# Tuning a minibinder for a GAF domain

Target, a GAF domain-containing protein from Cryptococcaceae: MTVPNTRIIKPLISGDNAPGFEELVEKASRTFGFLNLTILAWRAERGSLVRIYSTHPADYPVGGEKVMPPEAEWLQTVIIGQRPHTLWTADEIKRYYNDANEILAMGAGALLCVPVISEGKTLGALNFINKGYTEKDLKAMQELAPRAVASFEQLREEMDVHKETPVQG

Starting binder, 80 residues: VLTAEELQERIAEYANDNADEFDGLSVSEISKIIREYIKELAGEEFAESAKFYYEVQRDEDGKVTKIPFYLSPDKEPRLV

A model of the two together, with the target as the first chain:
């Protein structure tokens, strides 16, 4: 008999960045730079996303369980399709995001998102905002993404403590 | 006649007023309840095709405290 083992990921509740992403973030800064960087964890068993890291937590807070339509373009591209989602211009950002004014106010001209994948499964995504990006930058982001796998796996391992054992009758 | 903006505000208010009823529910179950709210306010045909996004916010005990809600067929909320 198999029992689902679920627990609340710490960032779902409040606000501190998940540990273990600092070196990845520093490498992103050196390699292609960003005005803003966030990391989302995909909770496949719940069908939801959690922001677990943010360079600007006042505007992009850590935590919360985010739910979008199954057919949403971002979800189908990044999580299901395991491909980058790319907005290459400020106009594309404005057309895509409901709250684009805050994004554009930081000087955004591109927003690129790459999935983090391990053994064929999507663990989450890295999101990068800057004044602009090139295809070379996107390739570097895709090459960087596998370096996040260990940190995602450590986060999941820390959260695999049993919170509830079913009663067998 | 409700505007799209009024509908979004009414649904968000209703979900937040009843946030404690979502404790222990899956997001699939929560989405289903939210779609029933949309059906009550805007009718079955609109509810069946409605696209919506939400965030389940929780306290330290894991209890649901607030559900920001966005009814936005053409744009995504601040996900990133």
């Amino acid at each position: 008999m198999t029992v689902p083992n679920t627990r609340i990921i710490k960032p779902l509740i409040s606000g501190d960045n998940a540990p273990g992403f600092e070196e990845l973030v520093e490498k992103a800064s050196r390699t292609f730079g960003f005005l803003n960087l966030t990391i989302l964890a995909w909770r496949a068993e719940r069908g939801s996303l959690v922001r677990i890291y943010s360079t600007h937590p006042a505007d992009y807070p850590v935590g919360g369980e985010k739910v979008m339509p199954p057919e949403a373009e971002w979800l189908q591209t990044v999580i299901i399709g395991q491909r980058p989602h790319t907005l290459w211009t400020a106009d594309e950002i404005k057309r895509y995001y409901n709250d684009a004014n805050e994004i554009l106010a930081m000087g955004a001209g591109a927003l690129l998102c790459v999935p983090v994948i391990s053994e064929g499964k999507t663990l989450g995504a890295l999101n990068f905002i800057n004044k602009g990006y090139t295809e070379k930058d996107l390739k570097a982001m895709q090459e960087l993404a596998p370096r996040a796998v260990a940190s995602f796996e450590q986060l999941r391992e820390e959260m695999d403590v049993h919170k509830e054992t079913p009663v067998q009758g | 006649v409700l505007t799209a903006e009024e509908l979004q505000e009414r649904i968000a208010e209703y979900a937040n007023d009843n946030a404690d009823e979502f404790d222990g529910l899956s997001v699939s179950e929560i989405s289903k309840i939210i779609r029933e709210y949309i059906k009550e306010l805007a009718g079955e045909e609109f509810a069946e095709s409605a696209k919506f996004y939400y965030e389940v916010q929780r306290d330290e005990d894991g209890k649901v405290t607030k559900i920001p809600f966005y009814l936005s067929p053409d744009k995504e909320p601040r996900l990133v």

The site includes the target's strand around E65–V67, the loop after it, and a patch around Y60, Y96 and Y97. Every structure here, like every gain, loss or tie, is computed rather than measured. Each step makes substitutions in the incumbent, the best binder so far.

## Step 1: V27D

Problem: Helix residue V27 rests against target E65 and V67. What does V27D do?

Solution: The variant is predicted to bind much worse, with no reliable placement. Aspartate probably suits neither nonpolar V67 nor acidic E65.

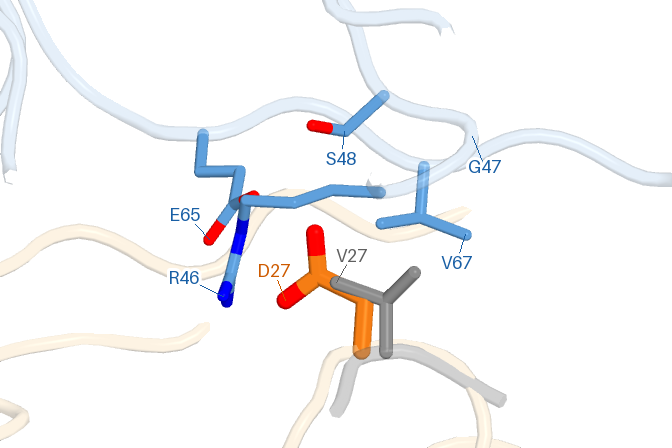
V27D overlaid on the earlier pose near target E65 and V67, with the old side chain gray, the new orange and the target blue. Here and below, any dashes link polar atoms that lie close in one sampled model; the text goes by what most predictions agree on, which may be fewer bonds.

## Step 2: E76Y

Problem: Loop residue E76 contacts target Y96 and Y97, with backbone hydrogen bonds to Y96 and N98. How does E76Y fare?

Solution: The predicted effect is neutral. Tyrosine adds contacts with target A72 and E73 and keeps those backbone bonds, which may matter more than the side chain.

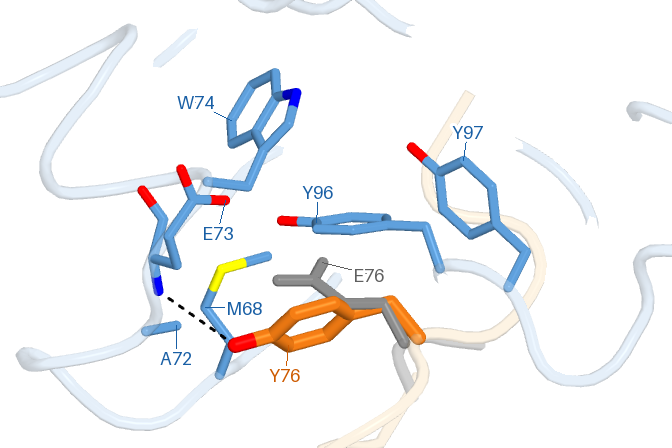
E76Y beside target A72, E73, Y96 and Y97.

## Step 3: S31Y

Problem: Helix residue S31 grazes target V67. What follows from S31Y?

Solution: The modelled interaction gets far weaker, and no dependable pose emerges. There may be too little room for a ring.

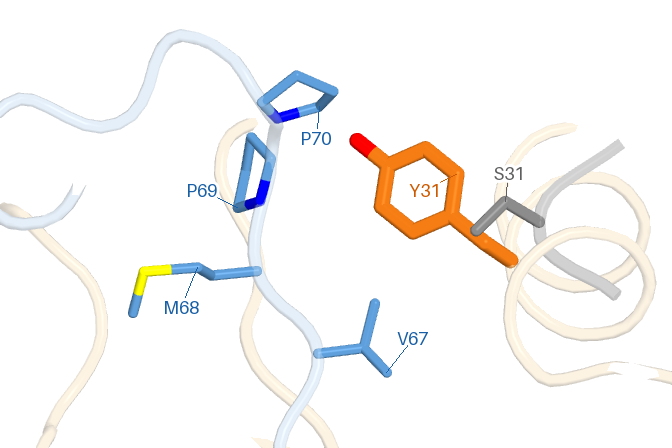
S31Y near target V67, M68 and P69.

## Step 4: F52N and R78Q

Problem: Loop residue F52 skims target V67–P69, while tail residue R78 touches target Y60 and forms salt bridges with D99 and E102. How do F52N and R78Q fare together?

Solution: The pair is computed to be strongly unfavorable, leaving the pose uncertain. Losing the ring, the charge or both could be responsible.

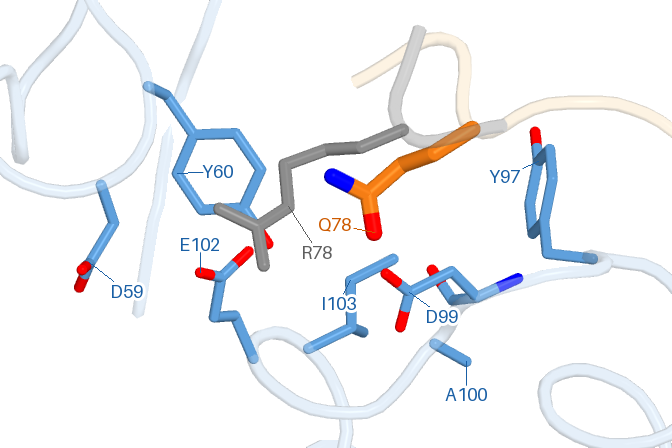
R78Q near target Y60, D99 and E102.

## Step 5: R58K

Problem: Loop residue R58 pairs with target E65 but lies near positive target R46. What does R58K change?

Solution: The prediction is a tie. Lysine only brushes target S14, so losing the salt bridge may be offset by escaping repulsion.

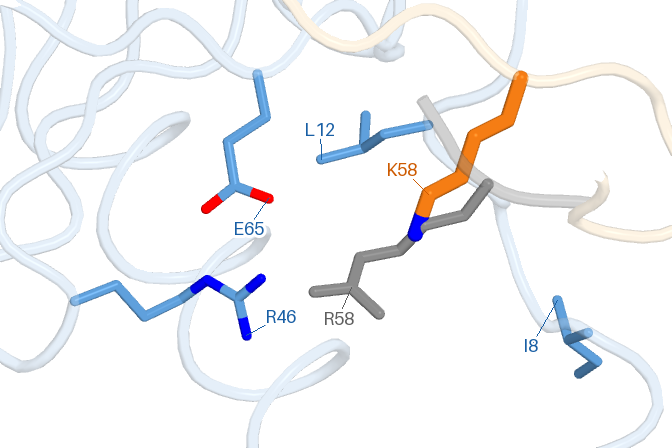
R58K near target R46 and E65.

## Step 6: P77G

Problem: Tail residue P77 lightly touches target Y97, N98 and D99. What happens with P77G?

Solution: It comes out far ahead in the prediction and becomes the incumbent. Glycine touches the same residues just as lightly, so its contacts do not explain the gain. Its flexibility may let the tail settle differently.

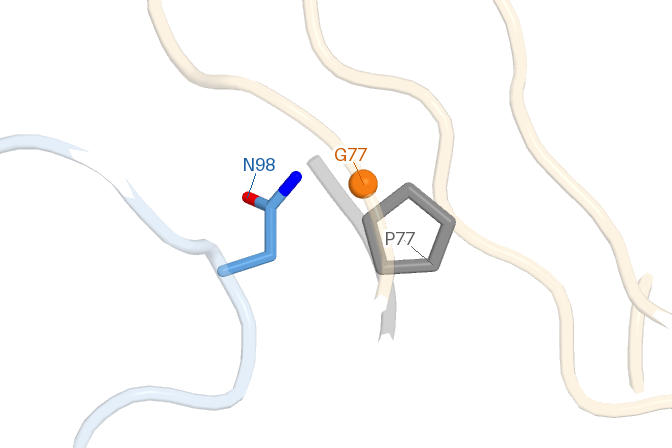
P77G beside target N98.

## Step 7: L79R

Problem: Tail residue L79 now lies against target Y97. What is the effect of L79R?

Solution: The variant is predicted to bind worse. Arginine reaches target Y60 and D99 and forms a salt bridge with E102, but approaches positive target R51. Repulsion and the loss of a nonpolar side chain may outweigh those gains.

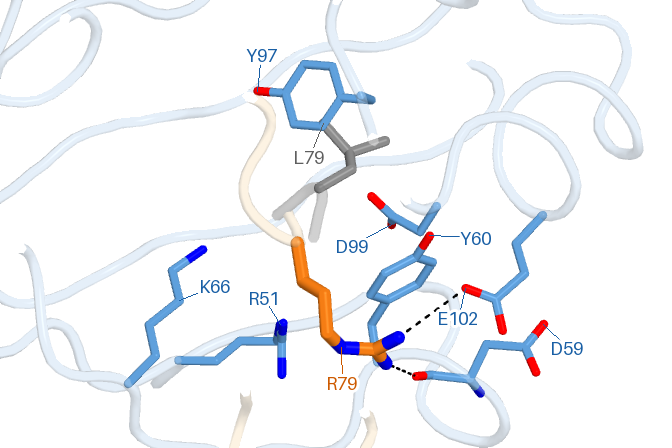
L79R among target R51, Y60, Y97 and E102.

## Step 8: S26T and R78F

Problem: Loop residue S26 grazes target I9 and E164. Binder R78 now sits near target R51 and hydrogen-bonds to D59 and K66. What do S26T and R78F do together?

Solution: The predicted effect is positive, and both are carried forward. Binder T26 makes no lasting contact, while F78 keeps the backbone bond to target K66 and leans on K66 and M68. Trading repulsion for packing plausibly helps, though neither substitution is tested alone.

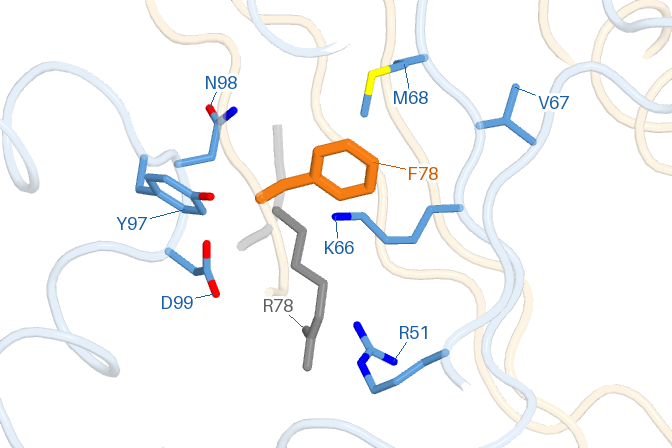
R78F near target R51, K66 and M68.

## Step 9: E76Q

Problem: Binder E76 now touches target Y96 and the similarly charged E73. How does E76Q compare?

Solution: The modelled interaction is essentially unchanged. Glutamine keeps the packing and hydrogen bonds, suggesting that the like charges cost little.

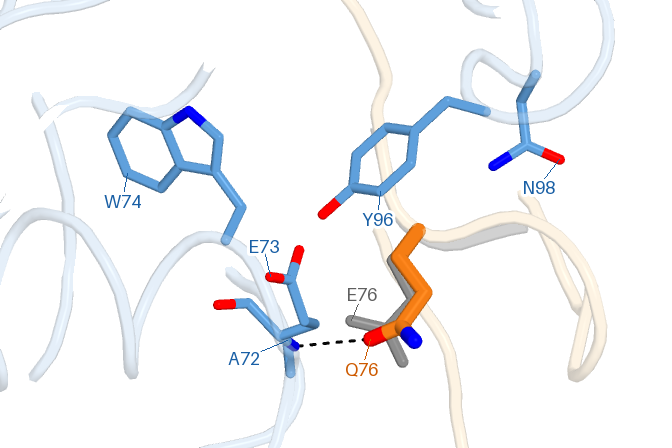
E76Q beside target E73 and Y96.

## Step 10: E55K

Problem: Strand residue E55 lies along target G64–K66 and forms a salt bridge with R51. What does E55K do?

Solution: It falls far behind in the prediction, without a credible pose. Lysine would face positive target R51 and K66, likely turning attraction into repulsion.

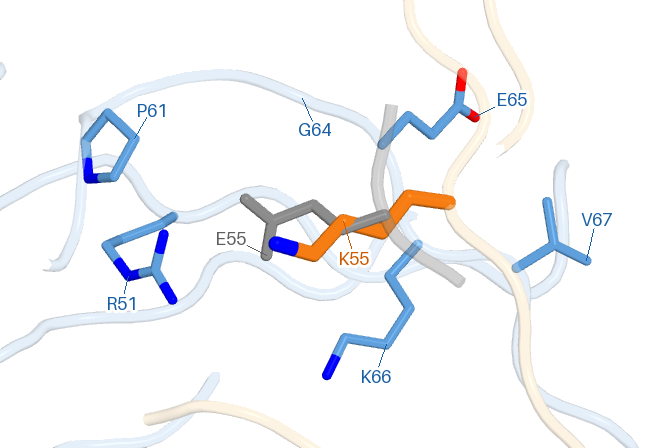
E55K overlaid on no contacts other than its surroundings, including target R51, E65 and K66.

## Step 11: Q57E and F78W

Problem: Loop residue Q57 rests on target P61, and binder F78 on target K66 and M68. What follows from Q57E with F78W?

Solution: The predicted effect is strongly negative. The pose shifts, binder E57 has no stable contact, and W78 moves to target N98 and D99. The larger ring may not fit, but the new charge could also be responsible.

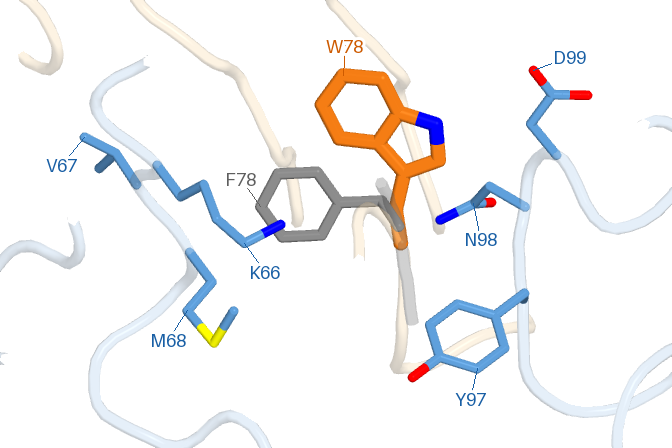
F78W near target K66, M68, N98 and D99.

## Step 12: K51V

Problem: Loop residue K51 touches target P69 and E71. How does K51V fare?

Solution: The two designs are level in the prediction. Valine retains only target P69, so the E71 contact seems dispensable.

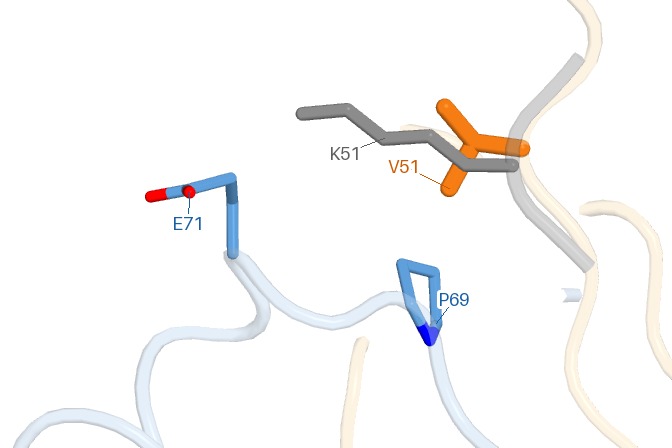
K51V beside target P69 and E71.

## Step 13: Y54M and E76Y

Problem: Strand residue Y54 packs against target V67 and pairs with its backbone, while binder E76 contacts target E73 and Y96. What do Y54M and E76Y do together?

Solution: The variant is predicted to bind far worse. It adopts another pose, with binder M54 grazing target N98 and Y76 on target P61. Y54M is the likelier cause, since E76Y was neutral in step 2, albeit with a different tail.

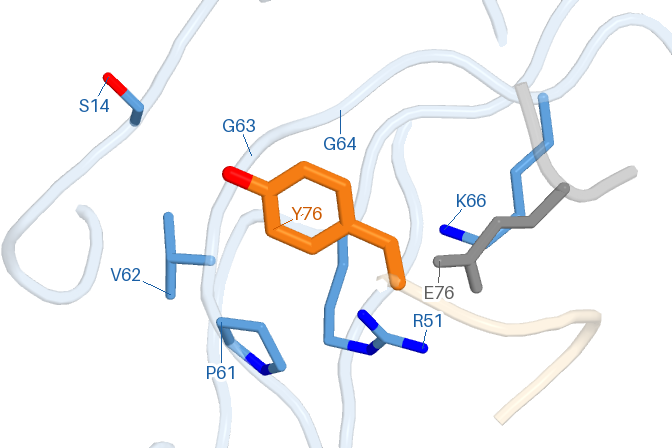
E76Y near target R51, P61 and K66, with the two binders superimposed.

## Step 14: E55P

Problem: Binder E55, partner of target R51, lies between strand residues bonded to the target's backbone. What happens with E55P?

Solution: This is computed to be highly unfavorable, and no trustworthy pose results. Proline, like lysine, removes the salt bridge, and it may also distort the strand.

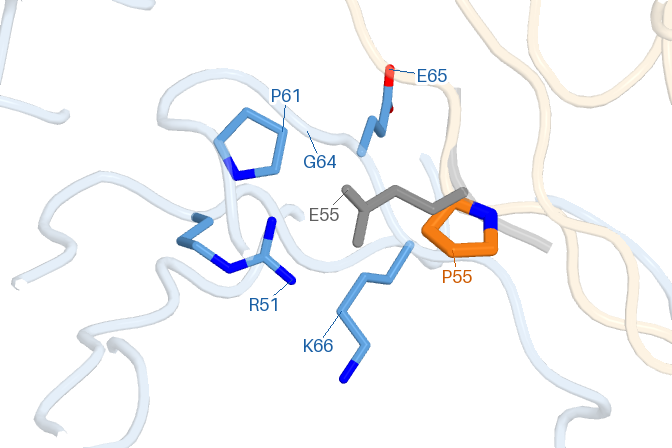
E55P overlaid on the earlier pose near target R51, E65 and K66.

## Step 15: K51D

Problem: Binder K51 still touches target P69 and E71. What does the charge reversal K51D do?

Solution: Predicted binding stays about the same. Like valine, aspartate touches only target P69, suggesting that charge matters little here.

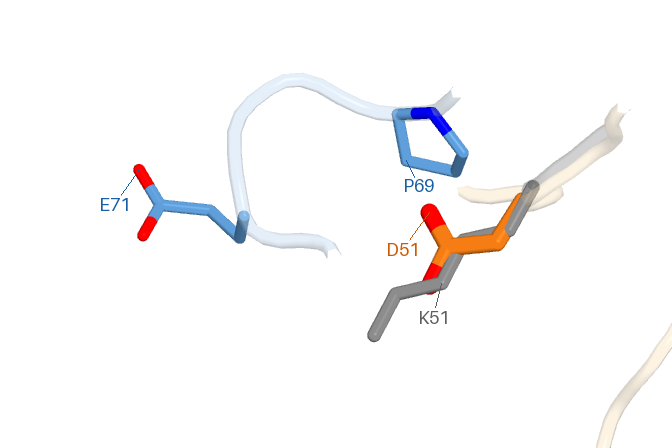
K51D beside target P69 and E71.

## Step 16: Y54L

Problem: Binder Y54 meets target V67 through both packing and backbone pairing. What is the effect of Y54L?

Solution: The modelled interaction gets weaker. Leucine loses both contacts and merely skims target E65 and K66, while neighboring binder residues also lose packing. Together with step 13, this suggests that the ring helps seat the strand.

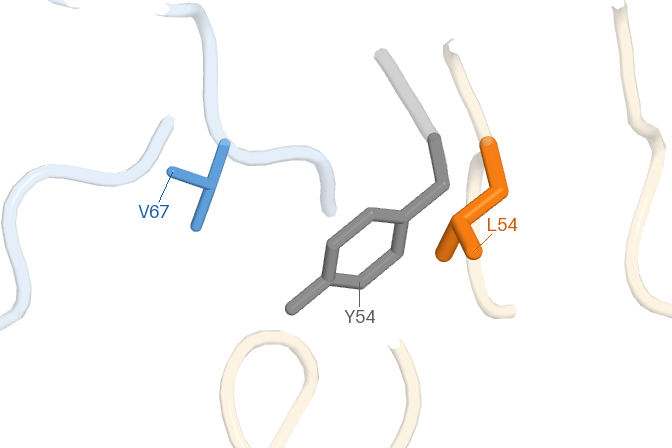
Y54L beside target V67.

## Step 17: Q57N

Problem: Binder Q57 rests on target P61. How does the shorter amide of Q57N fare?

Solution: It is predicted to bind better and becomes the incumbent. Asparagine only brushes target P61 and G64. Elsewhere, binder G24 and E29 engage target R7, and binder R58 meets target I9. These contacts also arise in steps that bring no gain, so the cause is unclear.

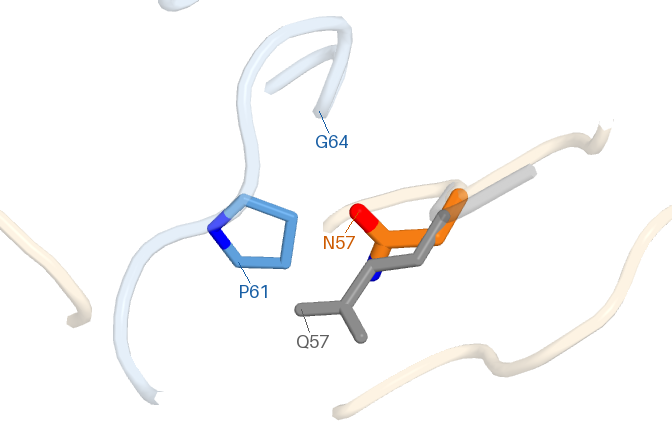
Q57N beside target P61 and G64.

## Step 18: D61Y

Problem: Loop residue D61 just reaches target I8. What does D61Y change?

Solution: The predicted effect is negligible, and the incumbent stays. Tyrosine touches target I8 just as faintly, probably because this position is peripheral.

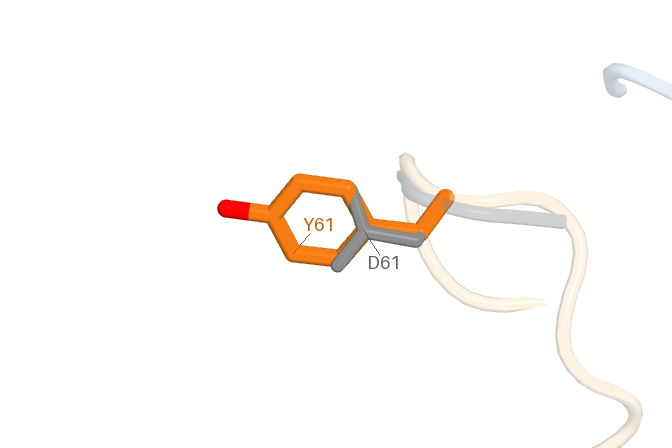
D61Y, with no target residue close enough to draw.

## What this target wants

The best design carries S26T, Q57N, P77G and R78F. It has a confidently modelled interface and is predicted to bind far better than the starting binder.

Final sequence: VLTAEELQERIAEYANDNADEFDGLTVSEISKIIREYIKELAGEEFAESAKFYYEVNRDEDGKVTKIPFYLSPDKEGFLV

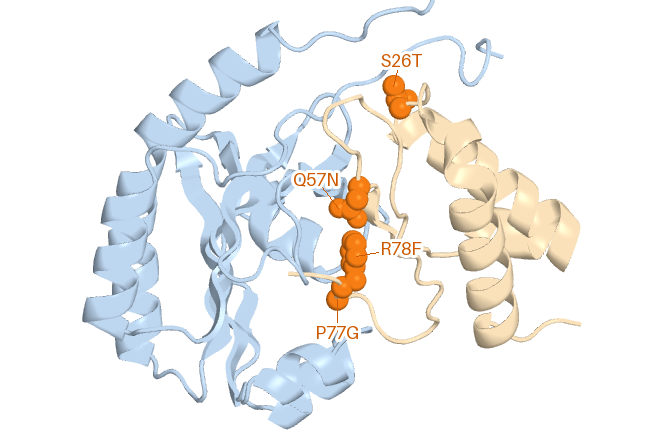
The final complex, with the target pale blue, the binder pale orange and the changed side chains as orange spheres.

The predictions favor a binder strand, Y54–V56, paired with the backbone of target E65 and V67. They favor tyrosine at binder 54, glutamate at 55 facing target R51, and the short amide of asparagine at 57. In the nearby helix, nonpolar V27 and small S31 suit the surface around target V67.

The binder's tail supplies the other main contact. Flexible G77 forms backbone bonds with target Y96 and N98, F78 (favored together with T26) covers target K66 and M68, and nonpolar L79 and V80 meet target Y60, with V80 also reaching Y97, L111 and I129. Binder positions 51, 58, 61 and 76 tolerate the single substitutions tried.

The predictions argue against aspartate at binder 27, a bulky ring at 31, leucine at 54, lysine or proline at 55, proline at 77 and arginine at 79.